# Fitting an antibody to the helices of aq_532

A lone phenylalanine sits among lysines, arginines and polar side chains on a helical surface of aq_532, an uncharacterized protein from Aquifex aeolicus. This protein is the target, and the binder is an antibody Fv. All structures and binding effects here are model predictions, so experiments might tell a different story.

Target: SDYLLRAESLFSQLKDANAKEETPYLYGKVKGYYEAIKLYAVEYKEDRIKTLFTLMSKNTKKAVRGAYTEREPLTELITFEPRVYFEEYCDGIMDECFYEKHYEKEKFIELVDYFSLKRRVEFLRNHEGKYCAPFDFGMAEALFNAVSLELMQEKPDEKVLIALREKLEPILVMAEEKLRYAMKKELPCYRNRLSEHIGYWKP

Starting antibody: VH: QVTLKESGPTLVKPTQTLTLTCTFSGFSLSTFGMGVAWIRQPPGKALEWLAHIYWDDEKDYYPALKNRLTITKDTSKNQVVLTMTNMDPVDTATYYCARIEGYWDASGPFDYWGQGTLVTVSS VL: EIVLTQSPDFQSVTPKEKVTITCRASQSIGTYIHWYQQKPDQYPKLLIKYASESISGVPSRFSGSGSGTDFTLTINSLEAEDAATYYCQQSYSWPYTFGQGTKVEIK

Structure prediction before any mutation:
């Protein structure tokens, strides 16, 4: 319940700065974190709510500052890097051993198709998603960060992971469709960045 | 028990670069939400925030001074370093480092302060 | 940049009387105001966070109120050790700024 009052304060700051129009990527990211927080509120996972709220607050501050300075930076991307291990299987009849590759938390990684999500978010991030689909990309990135943070938990919550994935997928598809359209039509959001490839400004 | 302590030169000549180190204990910048800020206070005047750095290496600087300031951290040593270039007599002040506790809100207050170190900029 | 203006600049107050210090922000800052006490030759100490939230170890005679642009720090019954300069500080947006200070001394 405390997070609802605190969230109202953050959204008031965003409204005062006209962040939805001035910093749509960061605005989307704040909204994405808020959607993730609401999922955890159903499960009463206070520590996870606090972690996400800190990120929400940080991105709100950057959106407000960006609106007044006309600058909108990319912010955090949180990725889960599972440990890899090998299980040995030996066939006593053939007297030979095989090794089967496994990932830490493999069940949960498969549940959300994590490596695919990671590649898709990274593609948007590296190919002008912030400029061509700012709101959808920002929101997708925040929801992806929430997935990563849940996978980092000692005991990931399957119900939360499914809910996060269900919210993330349509938003990610929308961002991807907007980017694909911009690339195909060579819209200014995409084309202008390509024309800078020799005199690289920033990745 | 949270403590912070500033160290560095107490006398600097105009145009020289000031380097201050904040060494702290009782918390870590590897802890989610934690940050450290630098604040200065000219003699007899109000406090002025200069810069801060968070656990995730996110940094912010006072806009008018950002071209002169660099803040960095060494999490393994529990240290935060402020570098300020082109010092001028108007920069004479007591320099403080302080903790930001940002678990709920990254815009949290400065809840623990160091004792401060007076830096005088004079020929 | 958000300017914080404190009133009064100076107060001389009889022990046990009530002290009121105001802080006005140049724009709405919600409740993102914090209050600090600084005794002579000492570092500042946090008294009140987020306009009205108490700090462990701070005497209950200190309280804060307000939202938006107008904020108040109250000392209900002034003690000798409360002679100090008091600052408000906003964390609504960077650059974070402080008020000019209010000096309180014992009459």
């Amino acid at each position: 319940s405390d997070y609802l009052l605190r969230a109202e304060s953050l959204f008031s700051q965003l409204k005062d700065a006209n962040a939805k129009e001035e910093t749509p990527y960061l605005y989307g990211k704040v909204k994405g974190y808020y959607e993730a927080i609401k999922l955890y509120a159903v499960e009463y996972k206070e520590d996870r709510i606090k972690t996400l709220f800190t990120l929400m607050s940080k991105n709100t501050k950057k959106a407000v500052r960006g609106a007044y300075t006309e600058r909108e930076p990319l912010t955090e991307l949180i990725t889960f890097e599972p440990r890899v291990y090998f299980e040995e299987y030996c066939d006593g009849i053939m007297d030979e051993c095989f090794y089967e590759k496994h990932y830490e938390k493999e069940k949960f990684i498969e549940l959300v198709d994590y490596f695919s999500l990671k590649r898709r978010v990274e593609f948007l991030r590296n190919h002008e998603g912030k400029y061509c689909a700012p709101f959808d990309f920002g929101m997708a990135e925040a929801l992806f960060n929430a997935v990563s943070l849940e996978l980092m938990q000692e005991k990931p919550d399957e119900k939360v992971l499914i809910a996060l994935r269900e919210k993330l997928e349509p938003i990610l598809v929308m961002a991807e469709e907007k980017l694909r359209y911009a690339m195909k039509k060579e819209l200014p959001c995409y084309r202008n960045r390509l024309s800078e490839h020799i005199g690289y400004w920033k990745p | 028990q949270v403590t912070l302590k500033e160290s560095g030169p107490t006398l600097v000549k105009p145009t020289q670069t000031l380097t201050l180190t904040c060494t702290f204990s009782g918390f870590s910048l590897s802890t989610f939400g934690m940050g450290v800020a630098w604040i200065r206070q000219p003699p007899g005047k109000a406090l002025e925030w200069l810069a801060h750095i968070y656990w995730d290496d996110e940094k912010d600087y006072y806009p008018a001074l950002k071209n002169r300031l660099t803040i960095t951290k060494d999490t393994s040593k529990n240290q935060v370093v402020l570098t300020m270039t082109n010092m001028d007599p108007v920069d004479t002040a007591t320099y403080y480092c302080a903790r930001i506790e940002g678990y709920w809100d990254a815009s949290g207050p400065f809840d623990y302060w160091g004792q401060g170190t007076l830096v005088t900029v004079s020929s | 940049e958000i300017v914080l203006t404190q009133s009064p600049d100076f107060q001389s107050v009889t022990p046990k009387e009530k002290v009121t210090i105001t802080c006005r922000a140049s724009q709405s800052i919600g409740t993102y105001i914090h209050w600090y006490q600084q005794k002579p030759d000492q570092y500042p100490k946090l008294l009140i966070k987020y306009a009205s939230e108490s700090i462990s170890g701070v005497p209950s005679r200190f309280s804060g109120s307000g939202s938006g642009t107008d904020f108040t720090l109250t000392i209900n019954s002034l003690e000798a050790e409360d002679a100090a300069t008091y600052y408000c500080q906003q964390s609504y947006s960077w650059p974070y700024t402080f008020g000019q200070g209010t000096k309180v001394e014992i009459k």

Numbering is sequential along each chain. Each step modifies the template, meaning the best design so far. The first template has no reliable pose on the target.

## 1. VH W104Y + A106S + S107Y

These substitutions add hydroxyl groups and rearrange the aromatic rings in CDR-H3, where the old residues have no assignable contacts. Predicted binding stays just as poor. No dependable pose emerges, and the template stands.

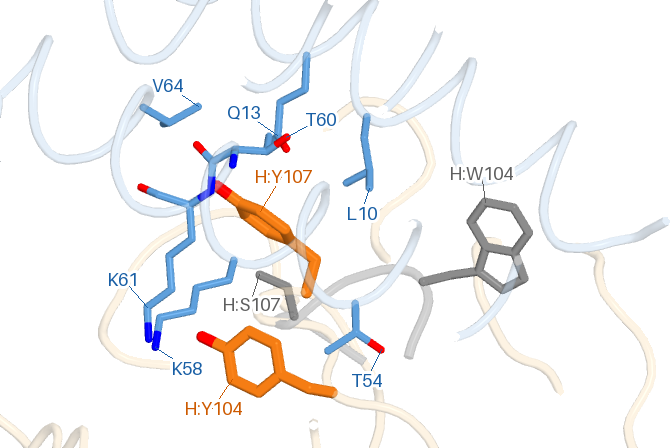
VH W104Y + S107Y near target Gln13, Thr54 and Lys61, with the old binder overlaid on the new pose, old side chains gray, new ones orange and target residues blue. Each close-up shows one of several predicted models, with close polar atoms joined by dashes; a bond that most other predictions lack is treated as absent in the text.

## 2. VH T31R + W104Y + A106S

A positive charge replaces Thr31 in CDR-H1, alongside changes to Trp104 and Ala106, none of which has a known partner. The modelled interface is no better. Its geometry remains too uncertain to interpret, and nothing is kept.

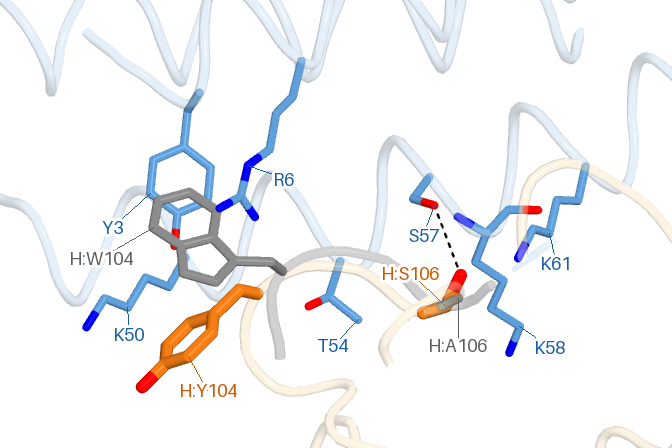
VH W104Y + A106S with target Arg6, Lys50, Thr54 and Ser57.

## 3. VH K59E + A106S

Here A106S accompanies a charge reversal at Lys59 in CDR-H2, again with no established contacts to lose. Predicted binding is equally poor. An acid might suit so basic a surface, but this pair does not settle the pose and is dropped.

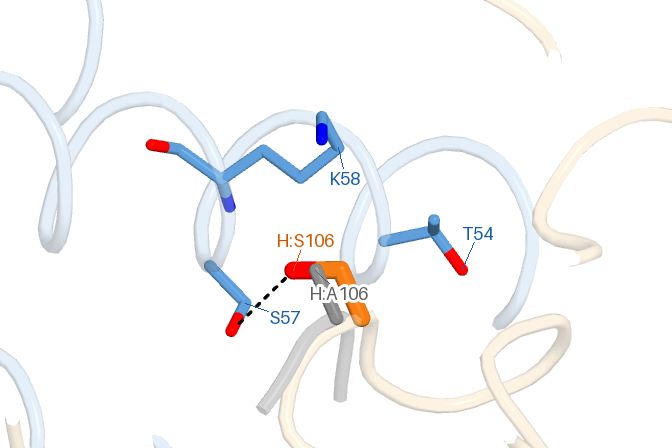
VH A106S beside target Thr54, Ser57 and Lys58.

## 4. VH I100F + W104Y + A106S

Ile100, at the base of CDR-H3, becomes aromatic, while Trp104 and Ala106 change as before. Their original contacts are undefined. The modelled interface remains as poor as ever, with no trustworthy pose, so the starting design is still the template.

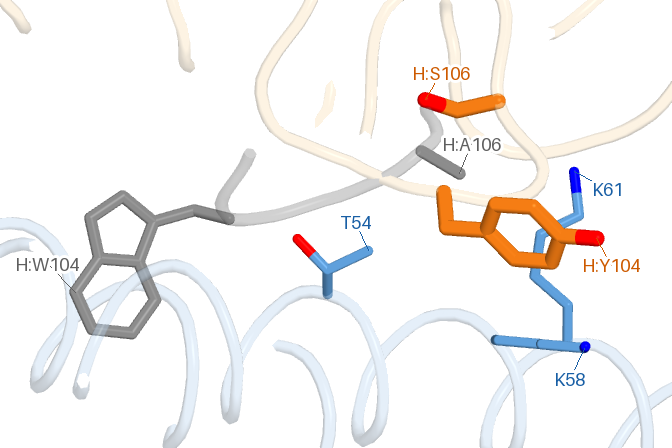
VH W104Y + A106S near target Thr54, Lys58 and Lys61, with the old binder overlaid on the new pose.

## 5. VH H52D + E58D + K59E + W104Y + VL W94L

CDR-H2 becomes more acidic, and tryptophans in CDR-H3 and CDR-L3 give way to smaller residues. None of the old side chains has a defined partner. Predicted binding is far stronger, and this design becomes the template.

A clear pose now appears. VH Asp58 forms salt bridges with target Lys58 and Arg65, while the VH Glu59 backbone hydrogen-bonds to that arginine. VH Asp52 has no consistent contact. VH Tyr104 nestles against target Arg6, Lys50 and Phe53, the lone phenylalanine. It also hydrogen-bonds to target Asp2, the Tyr3 backbone and, through its own backbone, Thr54. VL Leu94 rests on target Lys61.

Complementary charge and a ring that can both pack and hydrogen-bond probably help, though no single substitution can take the credit.

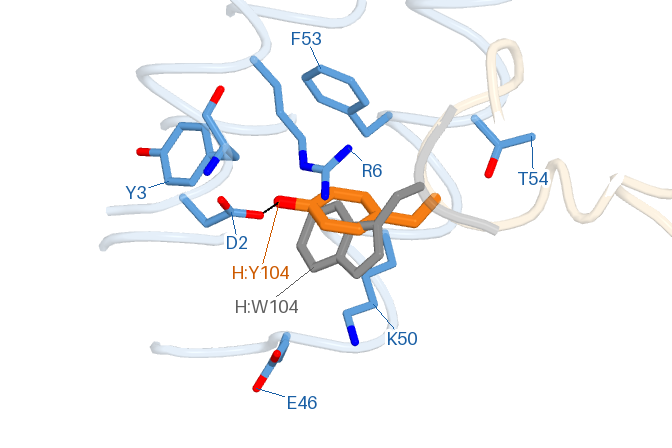
VH W104Y among target Asp2, Tyr3, Arg6, Lys50, Phe53 and Thr54.

## 6. VH G102A + VL S93Y

VH Gly102 in CDR-H3 only grazes target Thr54, and VL Ser93 in CDR-L3 has no lasting contact. Enlarging both leaves predicted binding about the same, and the template stays.

VL Tyr93 reaches target Val64, Tyr68 and the Gln13 backbone, while VH Ala102 adds no contact. VH Tyr104 loses several hydrogen bonds, which may offset the gains.

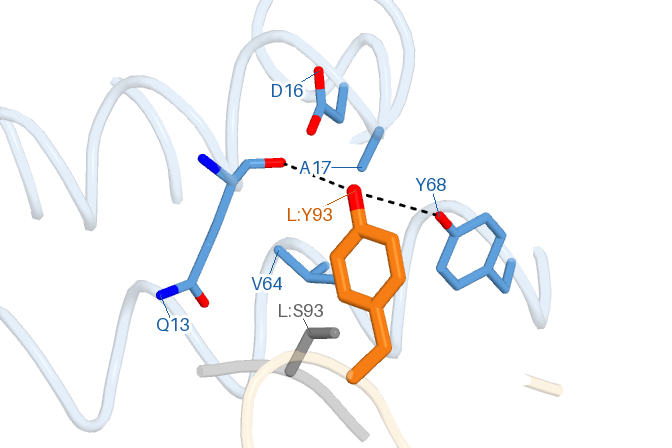
VL S93Y near target Gln13, Val64 and Tyr68.

## 7. VH S107Q

Ser107 in CDR-H3, which has no regular target partner, becomes a longer glutamine. The modelled interface holds about level, so the substitution is set aside.

Gln107 hydrogen-bonds to target Gln13 and the Ser57 backbone. Some packing on target Ser9, Thr54 and Lys58 disappears, possibly cancelling the benefit.

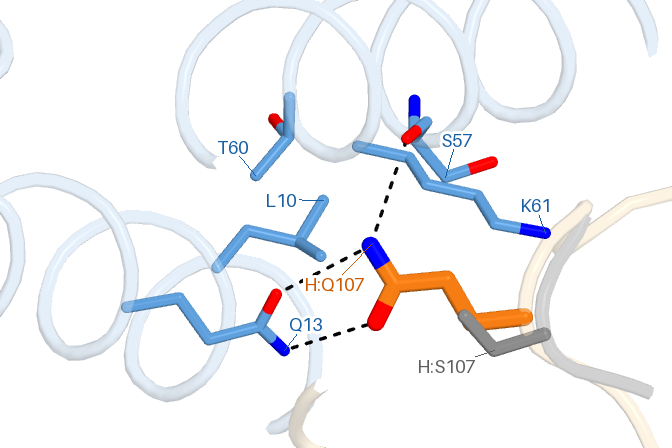
VH S107Q with target Gln13, Ser57 and Lys61.

## 8. VH D52H + A106S + VL L94W

VH Asp52, without a consistent contact, and VL Leu94, lying on target Lys61, revert to their starting residues. VH Ala106, against target Ser57 and Lys58, gains a hydroxyl. The combination is predicted to impair binding and is discarded.

VH Ser106 adds hydrogen bonds, but VL Trp94 fails to hold target Lys61, and VH Asp60 loses its salt bridge to that lysine. VH His52 only brushes it. Less negative charge and more bulk around the lysine are plausible causes.

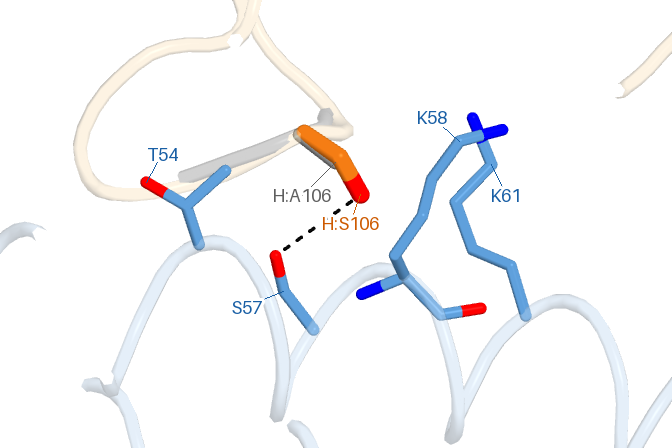
VH A106S near target Ser57, Lys58 and Lys61.

## 9. VH S107Q + VL S93Y

Two serines without steady target contacts are now replaced together. Predicted binding is slightly stronger, and both substitutions enter the template.

VH Gln107 again bonds to target Gln13 and the Ser57 backbone. VL Tyr93 lies against target Gln13, Ala17 and Val64, and VL Tyr92 gains a hydrogen bond to target Asp16. Neither substitution brought a gain earlier, so enclosing Gln13 from both chains may be what helps.

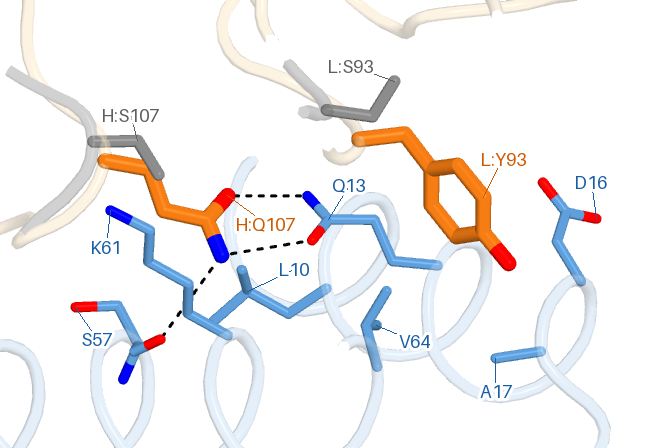
VH S107Q + VL S93Y with target Gln13, Ala17, Ser57 and Val64.

## 10. VH G102A + VL T31N

VH Gly102 skims target Thr54, as VL Thr31 in CDR-L1 does target Ser9. Little changes in predicted binding, and neither substitution is kept. Both new side chains remain marginal, probably too peripheral to contribute much directly.

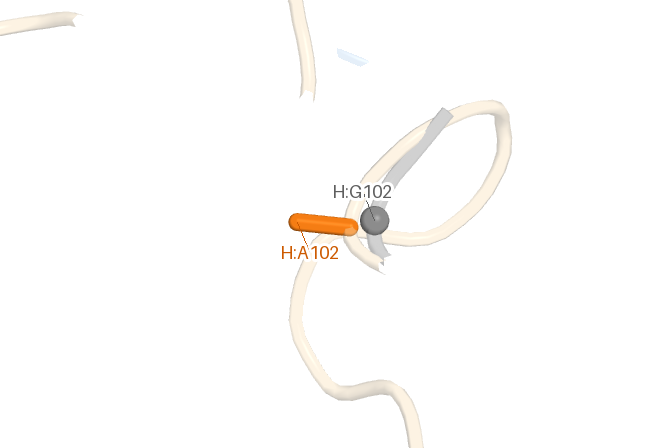
VH G102A, with no target residue near enough to draw.

## 11. VL I55T + Y96W

Ile55 in CDR-L2 makes no stable target contact, whereas Tyr96 in CDR-L3 leans on target Lys61. The modelled interface deteriorates, leaving the template in place.

Trp96 still covers the lysine, but VH Gln107 loses its bond to the target Ser57 backbone. Thr55 gains no partner, and the contacts do not reveal which substitution is responsible.

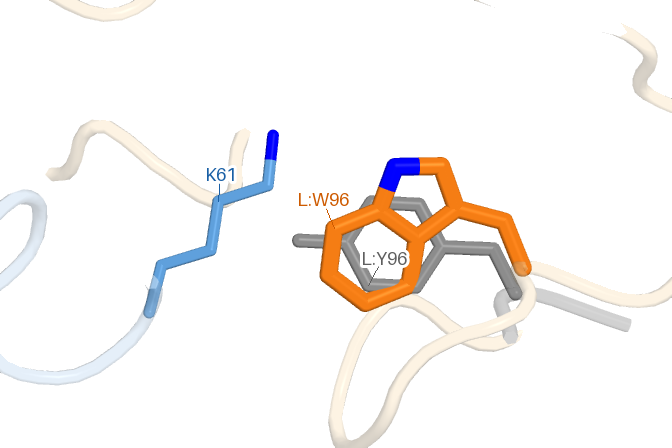
VL Y96W beside target Lys61.

## 12. VL Y96W

The tyrosine on target Lys61 now becomes tryptophan alone. Predicted binding is essentially unchanged, as is the template.

Trp96 keeps the lysine contact, and VH Gln107 loses the same bond, so that loss hardly explains step 11. Suspicion shifts to I55T, perhaps acting indirectly through loop packing.

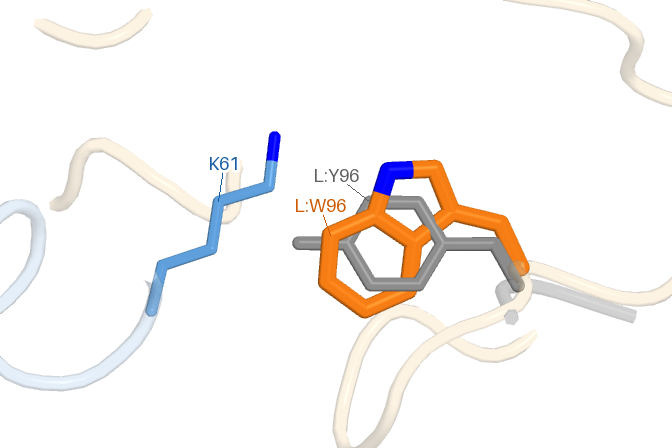
The single substitution VL Y96W with target Lys61.

## 13. VH M34V + G102A + VL T31N + Y96W

VH Met34 in CDR-H1 has no persistent target contact. VH Gly102 and VL Thr31 graze target Thr54 and Ser9 respectively, and VL Tyr96 sits on target Lys61. The modelled interface improves slightly, and all four substitutions carry forward.

The new residues touch much what the old ones did. However, target Lys61 trades a salt bridge with VH Asp52, present in the outgoing template, for one with VH Asp58, and gains packing from VH Gln107. Subtle loop adjustment may explain the gain. Only M34V is new, but it is not tested alone.

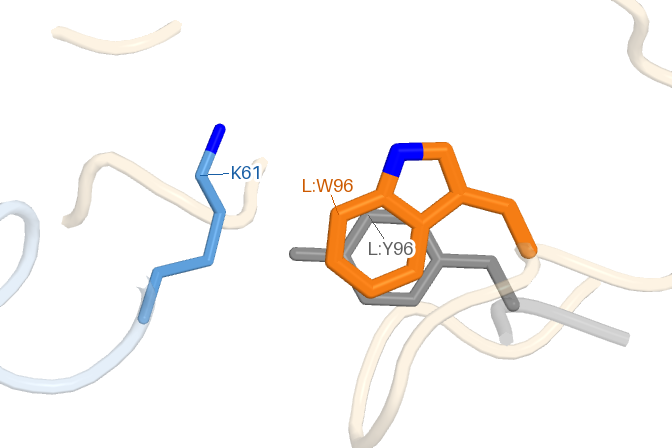
VL Y96W next to target Lys61.

## 14. VL Y93R

Tyr93 lies against target Gln13 and Val64 and hydrogen-bonds to the Gln13 and Ala17 backbones. With arginine there, predicted binding is about the same, and the template keeps tyrosine.

Arg93 contacts target Val64 and hydrogen-bonds to Tyr68, suggesting that another long polar side chain can find comparable partners.

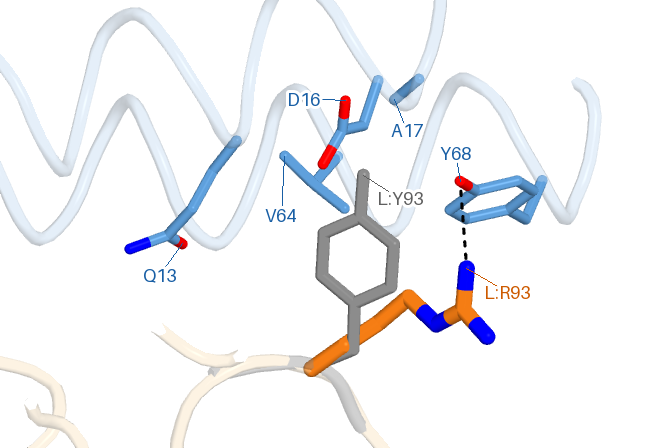
VL Y93R among target Gln13, Ala17, Val64 and Tyr68.

## 15. VH W55Y + VL L94D

VH Trp55 in CDR-H2 spans target Thr54 and Lys58, while VL Leu94 now rests against target Arg65. Predicted binding is weaker with this pair, which is dropped.

The smaller VH Tyr55 loses target Thr54. VL Asp94 forms a salt bridge with target Lys61, but that lysine gives up its bonds to VH Tyr54 and Asp58. Lost packing, competition for the lysine, or both could be responsible.

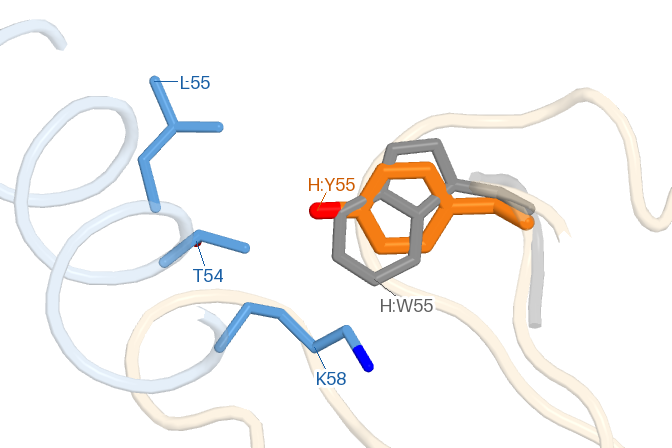
VH W55Y near target Thr54, Leu55 and Lys58.

## What this target wants

The best design comes from step 13, with predicted binding far stronger than at the start. It carries VH M34V + H52D + E58D + K59E + G102A + W104Y + S107Q and VL T31N + S93Y + W94L + Y96W.

Final antibody: VH: QVTLKESGPTLVKPTQTLTLTCTFSGFSLSTFGVGVAWIRQPPGKALEWLADIYWDDDEDYYPALKNRLTITKDTSKNQVVLTMTNMDPVDTATYYCARIEAYYDAQGPFDYWGQGTLVTVSS VL: EIVLTQSPDFQSVTPKEKVTITCRASQSIGNYIHWYQQKPDQYPKLLIKYASESISGVPSRFSGSGSGTDFTLTINSLEAEDAATYYCQQSYYLPWTFGQGTKVEIK

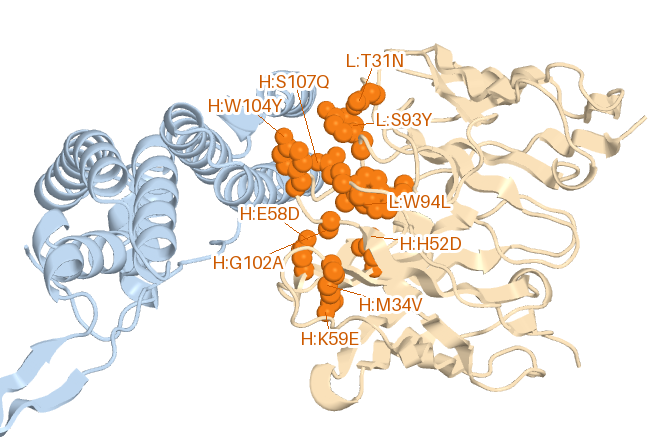
The final complex, with the target pale blue, the binder pale orange and side chains that differ from the start as orange spheres.

The predictions favor an acidic CDR-H2, with VH Asp56, Asp58 and Asp60 facing the target's Lys58, Lys61, Lys62 and Arg65. Aromatic VH Phe32, Tyr54 and Trp55 lie along the same helix, while VH Tyr104 combines hydrogen bonds with packing around target Phe53. Near target Gln13, long polar side chains at VH 107 and VL 93 together offer a small predicted gain. VL 93 accepts tyrosine or arginine, and VL 96 tyrosine or tryptophan.

The models also favor leucine at VL 94, since designs that swap it for tryptophan or aspartate fare worse, albeit alongside other substitutions. With the same caveat, they argue against shrinking VH Trp55 or putting threonine at VL 55. Above all, they suggest avoiding new polar contacts that come at the expense of the network around target Lys61.